Target, the DUF3558 domain-containing protein from Nocardioidaceae: MLIVGCGGESDRATSTTDTATTVAPSNLDRYLLQADEVPGLEPMSSPQTVSGEPFDLPTGGAERLRRSGYISTTYQPAEGHRSGGVSSVLLFETEARARNWMAYETSDEAIQHQIPGAKIERFQVPDVPGAQGWTGPDLHGNAIGHVYWTQGRCMMLIGLEVEGPRVERLSAGVKAIYERTGGTCPD
Starting binder, a 65-residue minibinder: MIEQLFYMEWGLPKGVIVSAQGLKDPDEEEPIYEVHVRKNGKTDVYVFDDYDDAKKFAREEVLKN

Co-folded model of the target and the binder:
């Protein structure tokens, strides 16, 4: 009698699950927005890192992100009086891959997917070359703003929904992180 | 015309979005507060009469993720 195990090929596949050592999560915590770098905004929790597996994004997005050399995200939500935000650092295998993903995230196509029908205004941060931000109401008039930039193989992101001048507040956060980190990313 | 008193939002990993807003109907004496939680492609809406209750609920949802 021949008995064939149904999981034989899956066993061979799983035996190759050794992964390269990634940057320790503590190396990325200081690349997040800190208290008072945007006035009135405070971290809500300790930083958290999702490991080197792709995010569960909209259908197909997690796989696309993984194929783009994505390693991990370190993130931290923040709050203020009637204000919310999130600071994130996405780690990539190389600087080129981080820049390529940022170019996608800041494209008209990606923004329209995130916020269908939004009429955005784009902005730059003068002291941080390459930084790209956008702000604008969604279809329902809600004020939303994001800013992206890269530091080496890190793609940096701040998303804020705040009262008052969003461009100035987002720019302040970018400058604070860029200056404090020297525009670096851990190797 | 309904007035939005504030809007705040948290975009979190795995496509989770939490938002909160205050809404004032000029024909009503008191505003209402809504918290929207999007998970797994579905959005649930929670309505509150009190800002602190809405904020607490939104914070708890954010911190779960």
């Amino acid at each position: 009698m021949l008995i064939v195990g149904c999981g034989g090929e899956s066993d061979r596949a799983t035996s190759t699950t050794d992964t390269a050592t990634t940057v320790a999560p503590s190396n990325l915590d200081r690349y997040l927005l800190q208290a008072d770098e945007v006035p009135g905004l405070e971290p809500m929790s300790s930083p958290q890192t999702v490991s080197g597996e792709p995010f569960d994004l909209p259908t197909g997005g997690a796989e696309r992100l993984r194929r783009s050399g994505y390693i991990s995200t370190t993130y931290q939500p923040a709050e203020g009086h009637r204000s919310g935000g999130v600071s994130s650092v996405l780690l990539f295998e190389t600087e080129a891959r981080a820049r390529n993903w940022m170019a996608y995230e800041t494209s008209d196509e990606a923004i329209q997917h995130q916020i269908p029908g939004a009429k955005i205004e784009r902005f730059q941060v003068p002291d941080v070359p390459g930084a790209q931000g956008w702000t604008g109401p969604d279809l329902h008039g809600n004020a939303i703003g994001h800013v992206y930039w890269t530091q080496g193989r890190c793609m940096m992101l701040i998303g804020l929904e705040v009262e008052g001048p969003r461009v100035e507040r987002l720019s302040a956060g970018v400058k604070a992180i860029y200056e404090r980190t020297g525009g670096t990313c851990p190797d | 015309m309904i007035e939005q008193l504030f809007y705040m939002e948290w975009g979190l990993p795995k496509g989770v979005i939490v938002s909160a807003q205050g809404l004032k109907d000029p024909d009503e004496e008191e505003p209402i507060y809504e918290v929207h939680v999007r998970k797994n492609g579905k959005t649930d809406v929670y309505v509150f009469d009190d800002y602190d209750d809405a904020k607490k609920f939104a914070r708890e949802e954010v911190l779960k993720n």

The site on the target mixes three kinds of surface. There are nonpolar patches around Met44, Val50, Pro54, Phe55, Tyr75, Pro77 and Val86, two acids at Glu79 and Glu161, and a positive charge at Arg82. The binder meets it with its first strand (roughly residues 4 to 13) and one face of its first helix (residues 51 to 63). On the strand, Trp10 touches target Met44, Gly84 and Val86; on the helix, Lys55 and Arg59 both form salt bridges with target Glu79. Structures and binding verdicts here all come from computed models, not from experiments. Each variant alters the working design, meaning the best so far, and replaces it only if predicted to bind better.

Binder Glu9, on the strand, sits close to target Glu161, acid against acid. On the helix, Arg59 pairs with target Glu79 and rests against Met44, while Val62 touches target Met44 and Pro77. Could you give a verdict on Glu9→His, Arg59→Lys and Val62→Trp together: a help, a hindrance, or neither?

A hindrance, and a large one by prediction; the working design stays as it is. The model doesn't settle on a reliable placement for this variant, so no new contacts can be read. Trp is much bulkier than Val, and crowding near Met44 and Pro77 is a plausible cause, but three edits arrive together and none can be singled out.

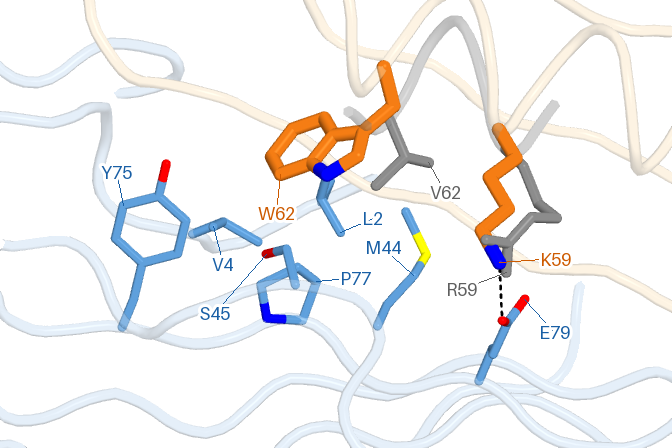
Close-up of Val62→Trp and Arg59→Lys, old side chains gray, new ones orange, and target residues including Met44, Pro77 and Glu79 blue. In every panel, a dashed line is a polar contact in that particular model; the discussion ignores those that don't recur across predictions.

Binder Phe6, on the strand, lies against target Arg82, and Lys55, on the helix, forms a salt bridge with target Glu79. Is the pair Phe6→Glu and Lys55→Arg bad news for binding?

Yes, predicted binding suffers, so the working design is kept. On paper the new contacts look attractive: Glu6 forms a salt bridge with target Arg82, and Arg55 keeps the one with Glu79 while adding a hydrogen bond to the backbone of Gly80. The contacts don't explain the loss. It is a useful warning that extra polar bonds need not mean a better predicted binder.

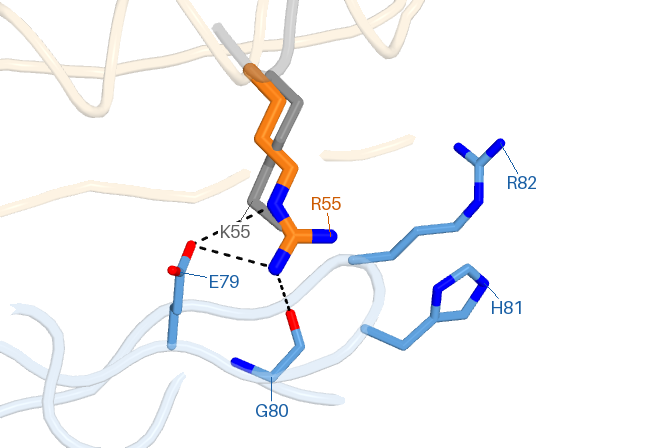
Close-up of Lys55→Arg beside target Glu79, Gly80, His81 and Arg82.

Binder Met8 touches target Arg82 and Ser83, and its neighbor Glu9 still faces Glu161. Does combining Met8→Leu with Glu9→Met strengthen how the binder holds onto the target?

No, binding is predicted to get weaker, and the working design is unchanged. The variant's position is too uncertain to list its contacts. Met9 removes the clash of like charges at Glu161, so charge alone doesn't account for the result; the branched Leu8 may simply fit less well than the flexible Met.

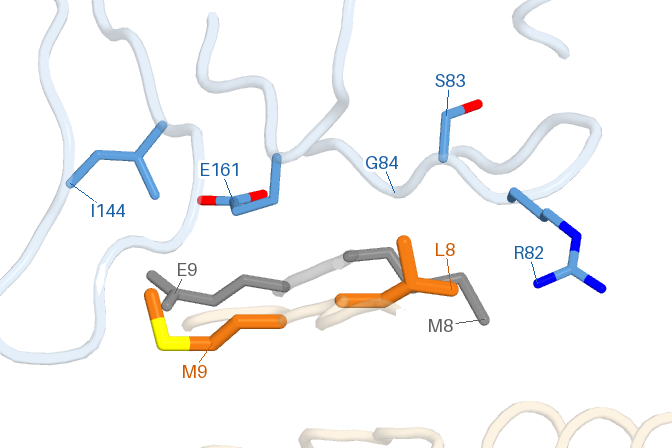
Close-up of Met8→Leu and Glu9→Met, with target Arg82, Ser83, Gly84, Ile144 and Glu161.

The same two positions again, with larger changes of shape: Met8, against target Arg82 and Ser83, and Glu9, against target Glu161. Would ordering Met8→Tyr with Glu9→Ile give a better binder than the working design?

No, a far worse one, according to the prediction, and nothing is carried forward. Again no dependable placement emerges. Tyr8 brings a rigid ring where Met was slim and flexible, which may be hard to accommodate, though Ile9 could share the blame.

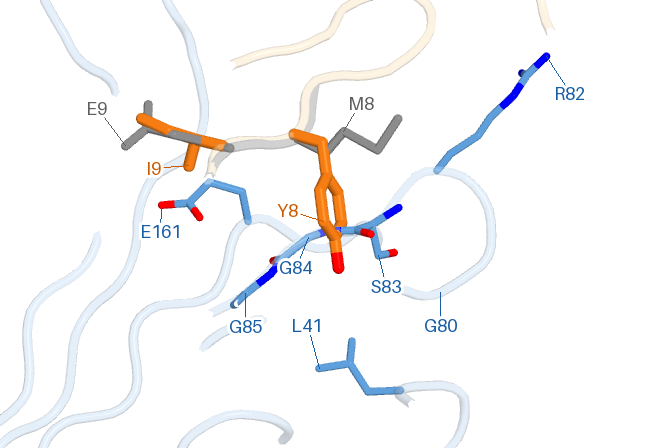
Close-up of Met8→Tyr and Glu9→Ile, the variant laid onto the earlier design's pose, near target Arg82, Ser83, Gly84 and Glu161.

Binder Tyr7, on the strand, touches target Asn142 and Glu161. Gly11, further along, only just comes near target Val86. What is the verdict on Tyr7→Phe plus Gly11→Asn: a help, a hindrance, or neither?

A help: predicted binding improves, and this variant becomes the working design. Phe7 keeps both of Tyr7's contacts, while Asn11 comes loosely near target Phe55, Asp56, Val86 and Gln114. Binder Trp10, itself unedited, now also touches target Pro77 and hydrogen-bonds to the backbone of Gly85. Tyr7's hydroxyl had no hydrogen bond to the target, so losing it probably costs little. How the gain divides between the two edits is unknown.

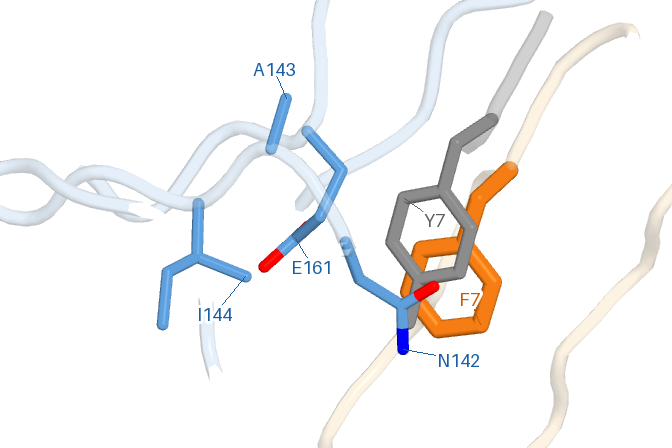
Close-up of Tyr7→Phe with target Asn142, Ala143, Ile144 and Glu161.

Phe7 now covers target Asn142 and Glu161, Pro13 fits against Val50, Pro54 and Tyr75, and Leu63, on the helix, touches Met44 and Ser45. Is changing all three, with Phe7→Thr, Pro13→Val and Leu63→Ile, bad news for binding?

Yes, predicted binding suffers badly, and the working design stands. The model gives no trustworthy contacts for the new side chains. Thr7 is smaller and more polar than Phe, so lost nonpolar cover is a reasonable suspicion, but the other two edits can't be cleared.

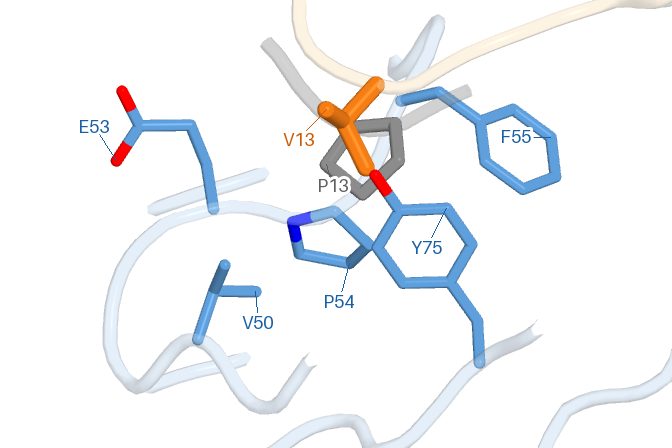
Close-up of Pro13→Val with target Val50, Glu53, Pro54, Phe55 and Tyr75.

Phe6 lies on target Arg82, Val62 on Met44 and Pro77, and Leu63 on Met44 and Ser45. Does the set Phe6→Leu, Val62→Gly and Leu63→Phe strengthen the binder's hold?

No, it is predicted to be much weaker, and the working design remains. The pose is unreliable. Gly62 has no side chain with which to cover Met44 and Pro77, a likely cost, though it comes alongside a lost ring at 6 and an added one at 63.

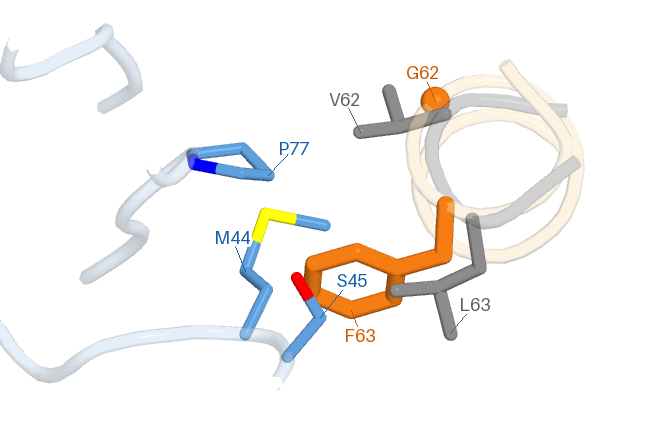
Close-up of Leu63→Phe and Val62→Gly, the variant laid onto the earlier design's pose, with target Met44, Ser45 and Pro77.

Phe7 still touches target Asn142 and Glu161, and Pro13 still meets Val50, Pro54 and Tyr75. Next to it, Lys14 shares a backbone-to-backbone hydrogen bond with target Glu53. Would ordering Phe7→Ser, Pro13→Phe and Lys14→Ile give a better binder?

No, a worse one by prediction, so the working design is kept. This time the contacts are readable, and the whole binder has shifted. Ser7 touches Asn142 and hydrogen-bonds to Glu161, Phe13 now lies on target Leu157, and Ile14 reaches Val50, Thr73 and Tyr75. Trp10 loses both Pro77 and its bond to Gly85. The large Phe13 may be what displaces the strand, but the edits aren't separated.

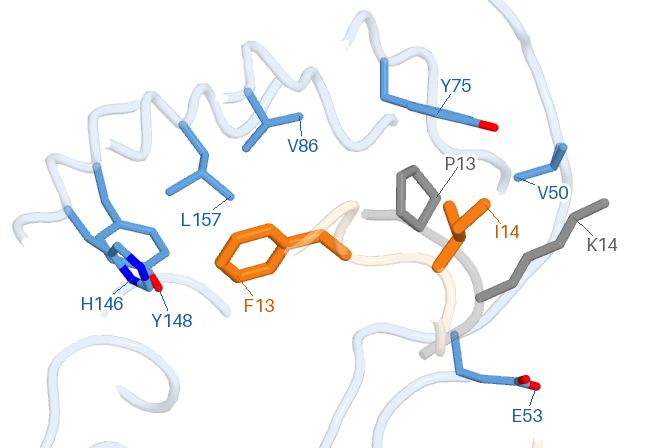
Close-up of Pro13→Phe and Lys14→Ile, the old binder laid onto the new pose, with target residues including Val50, Glu53, Tyr75 and Leu157.

Here one edit falls on each element: Phe7, on the strand against target Asn142 and Glu161, and Arg59, on the helix, salt-bridged to Glu79 and touching Met44. Is Phe7→Asn with Arg59→Phe a help, a hindrance, or neither?

A hindrance, with a large predicted loss; the working design holds. No firm placement is available. Phe59 can't form a salt bridge with Glu79, which probably hurts, while Asn7 gives up a nonpolar ring at the same time.

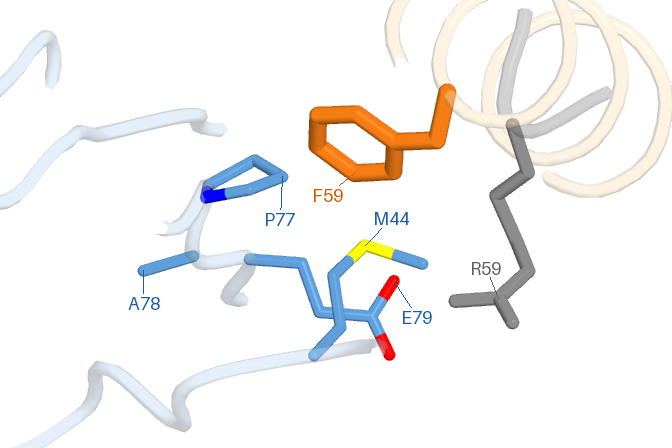
Close-up of Arg59→Phe with target Met44, Pro77, Ala78 and Glu79.

Phe6 and Met8 both touch target Arg82, and Met8 also touches Ser83. Is it bad news to make Phe6→Trp and Met8→Asp?

Yes, binding is predicted to drop sharply, and the working design is unchanged. The model can't place the variant with confidence. Asp8 might be expected to attract Arg82, but it is short and charged where Met offered nonpolar length, which may be the greater loss. Trp6 is an equally open suspect.

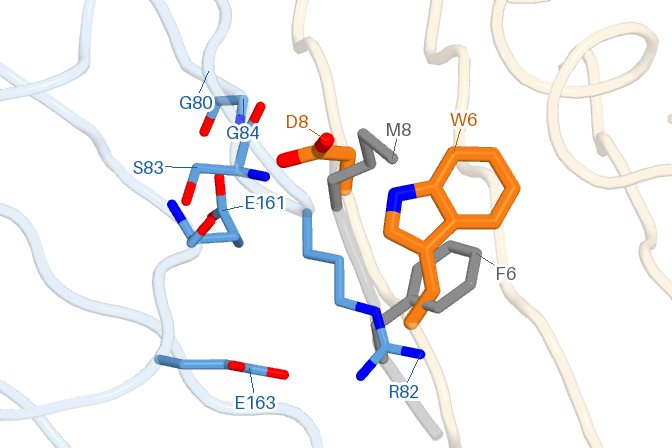
Close-up of Met8→Asp and Phe6→Trp, the variant laid onto the earlier design's pose, with target residues including Arg82, Ser83 and Glu161.

Now Met8, on target Arg82 and Ser83, receives the opposite charge, while Leu5 and Tyr46 have no steady contact with the target. Does the trio Leu5→His, Met8→Lys and Tyr46→Phe strengthen binding?

No, predicted binding becomes far weaker, and nothing is adopted. Yet Lys8 forms a salt bridge with target Glu79, hydrogen-bonds to the backbone of Gly80 and still touches Arg82 and Ser83, and the backbone of His5 bonds to Arg82. Trp10 loses its bond to Gly85. Lys8 also puts a positive charge beside Arg82, a possible penalty, but the contacts don't account for so large a drop.

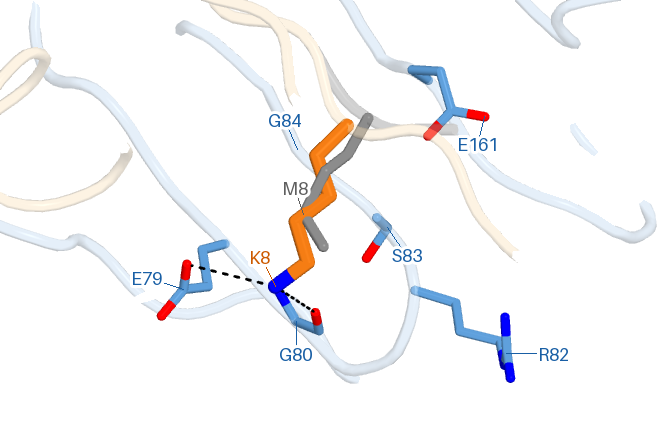
Close-up of Met8→Lys with target Glu79, Gly80, Arg82, Ser83, Gly84 and Glu161.

Back to Phe6, on target Arg82, and Arg59, with its salt bridge to Glu79 and its contact with Met44. Would ordering Phe6→Trp with Arg59→Tyr give a better binder?

No, a far worse one is predicted, and the working design stays. The placement is again unclear. Tyr59, like Phe before it, has no positive charge to offer Glu79, which is a likely part of the problem.

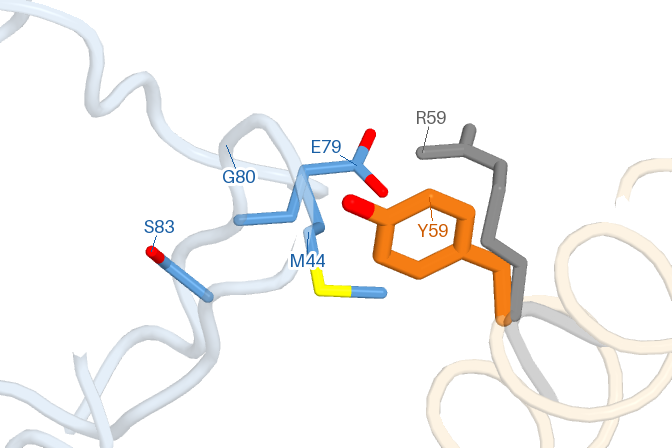
Close-up of Arg59→Tyr, the variant laid onto the earlier design's pose, with target Met44, Glu79, Gly80 and Ser83.

Leu12 sits loosely near target Pro54, Phe55, Tyr75 and Val86. Arg59 holds Glu79, and the backbone of Asn65, at the binder's end, bonds to Tyr75. What is the verdict on Leu12→Tyr, Arg59→Leu and Asn65→Phe?

A hindrance, and a severe one in the prediction, so the working design is retained. No reliable contacts can be read. Leu59 gives up the charge that faces Glu79, a probable cost, but two added rings muddy the picture.

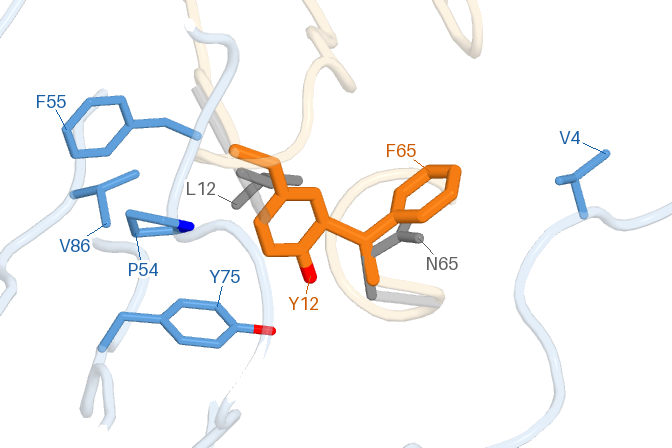
Close-up of Leu12→Tyr and Asn65→Phe, the variant laid onto the earlier design's pose, with target Val4, Pro54, Phe55, Tyr75 and Val86.

Glu9 still sets its negative charge near target Glu161. Val47, on the fourth strand, has no steady contact with the target. Is Glu9→His plus Val47→Thr bad news?

No, good news: predicted binding rises, and this becomes the working design. His9 lies against Glu161 and its backbone hydrogen-bonds to it, while Thr47 still touches nothing on the target. Binder Tyr51 also gains a contact with His81. Relief of the acid-acid repulsion is a likely reason; Met9 and Ile9 offered that too, but each came with a change at Met8.

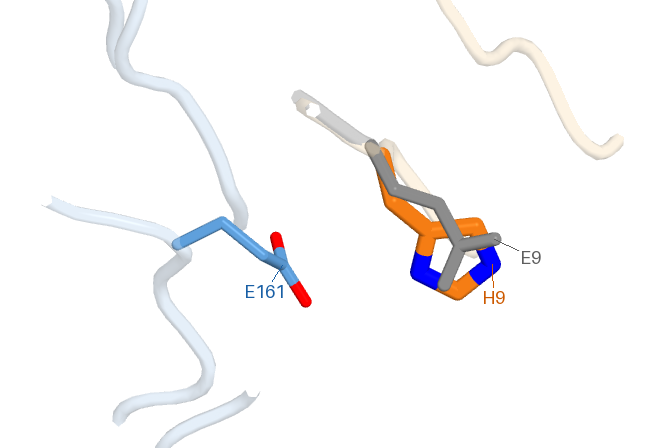
Close-up of Glu9→His with target Glu161.

Arg59 meets target Met44 and Glu79, and Leu63 meets Met44 and Ser45. Does swapping both for similar-sized nonpolar residues, Arg59→Leu and Leu63→Ile, strengthen the hold?

No, binding is predicted to get weaker, and the working design is kept. Both new side chains touch the same target residues as the old, so contact alone isn't enough. What Leu59 lacks is the salt bridge with Glu79, the likeliest loss. His9's backbone bond to Glu161 and Trp10's contact with Met44 also disappear.

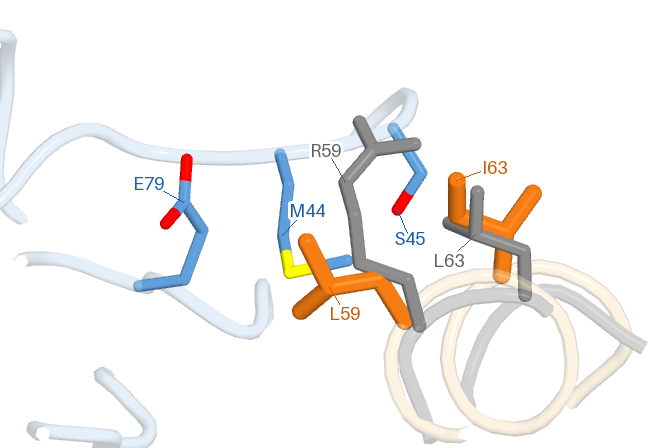
Close-up of Arg59→Leu and Leu63→Ile with target Met44, Ser45 and Glu79.

Finally, three positions without steady target contact: Ala20, on the second strand, and Lys56 and Glu61, on the helix. Would ordering Ala20→Met, Lys56→Ala and Glu61→Lys give a better binder?

Yes, a better one by prediction, and it becomes the working design. None of the new side chains steadily touches the target. Met8 gains a contact with target Gly84, while Tyr51 loses His81. These small shifts don't explain the gain.

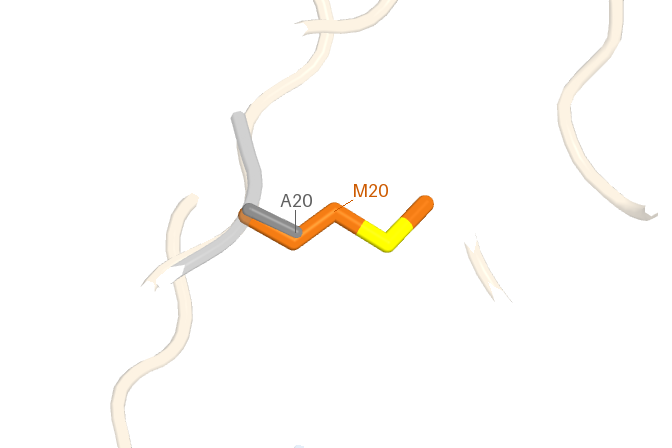
Close-up of Ala20→Met, with no target residue close enough to be drawn.

That last variant is the overall best, predicted to bind far better than the start. It carries Tyr7→Phe, Glu9→His, Gly11→Asn, Ala20→Met, Val47→Thr, Lys56→Ala and Glu61→Lys.

Final binder: MIEQLFFMHWNLPKGVIVSMQGLKDPDEEEPIYEVHVRKNGKTDVYTFDDYDDAKAFAREKVLKN

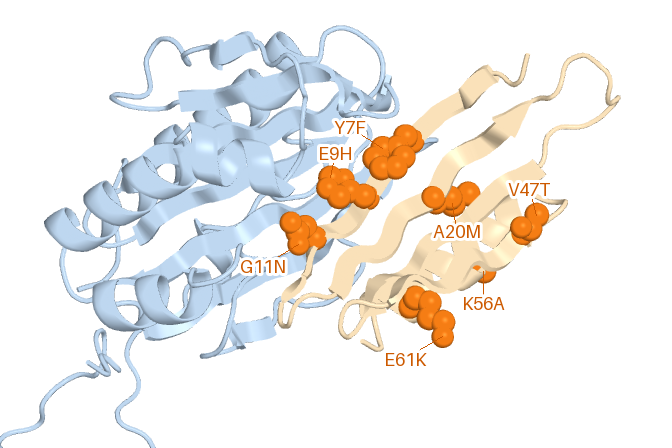
The whole final complex, target pale blue and binder pale orange, with side chains that differ from the start as orange spheres.

What, then, does this target want from a binder, as far as the predictions go? Along the strand, they favor a nonpolar ring at 7, over Asn142 and Glu161; Thr, Ser and Asn there all appear in losing variants. At 9, beside Glu161, they favor His over an acid, provided its neighbors are left alone. Trp10 is never edited, but it is the broadest anchor, spanning Met44, Pro77 and the Gly84 to Val86 stretch. Phe6, Met8 and Pro13 are best kept: every replacement tried there sits in a losing variant, though always with other edits.

On the helix, positive charge at 55 and 59 suits Glu79. At 59, Phe, Tyr and Leu all lose; even Lys appears in a losing set, so Arg is the safer choice. Val62 and Leu63 supply modest nonpolar cover for Met44, and neither a much larger nor a missing side chain has helped at 62.

Avoid placing an acid near Glu161, giving up the charge facing Glu79, or trading Met8 for a charged residue merely to gain a salt bridge. And don't ignore positions away from the interface: edits there accompany a predicted gain, even if the contacts can't say why.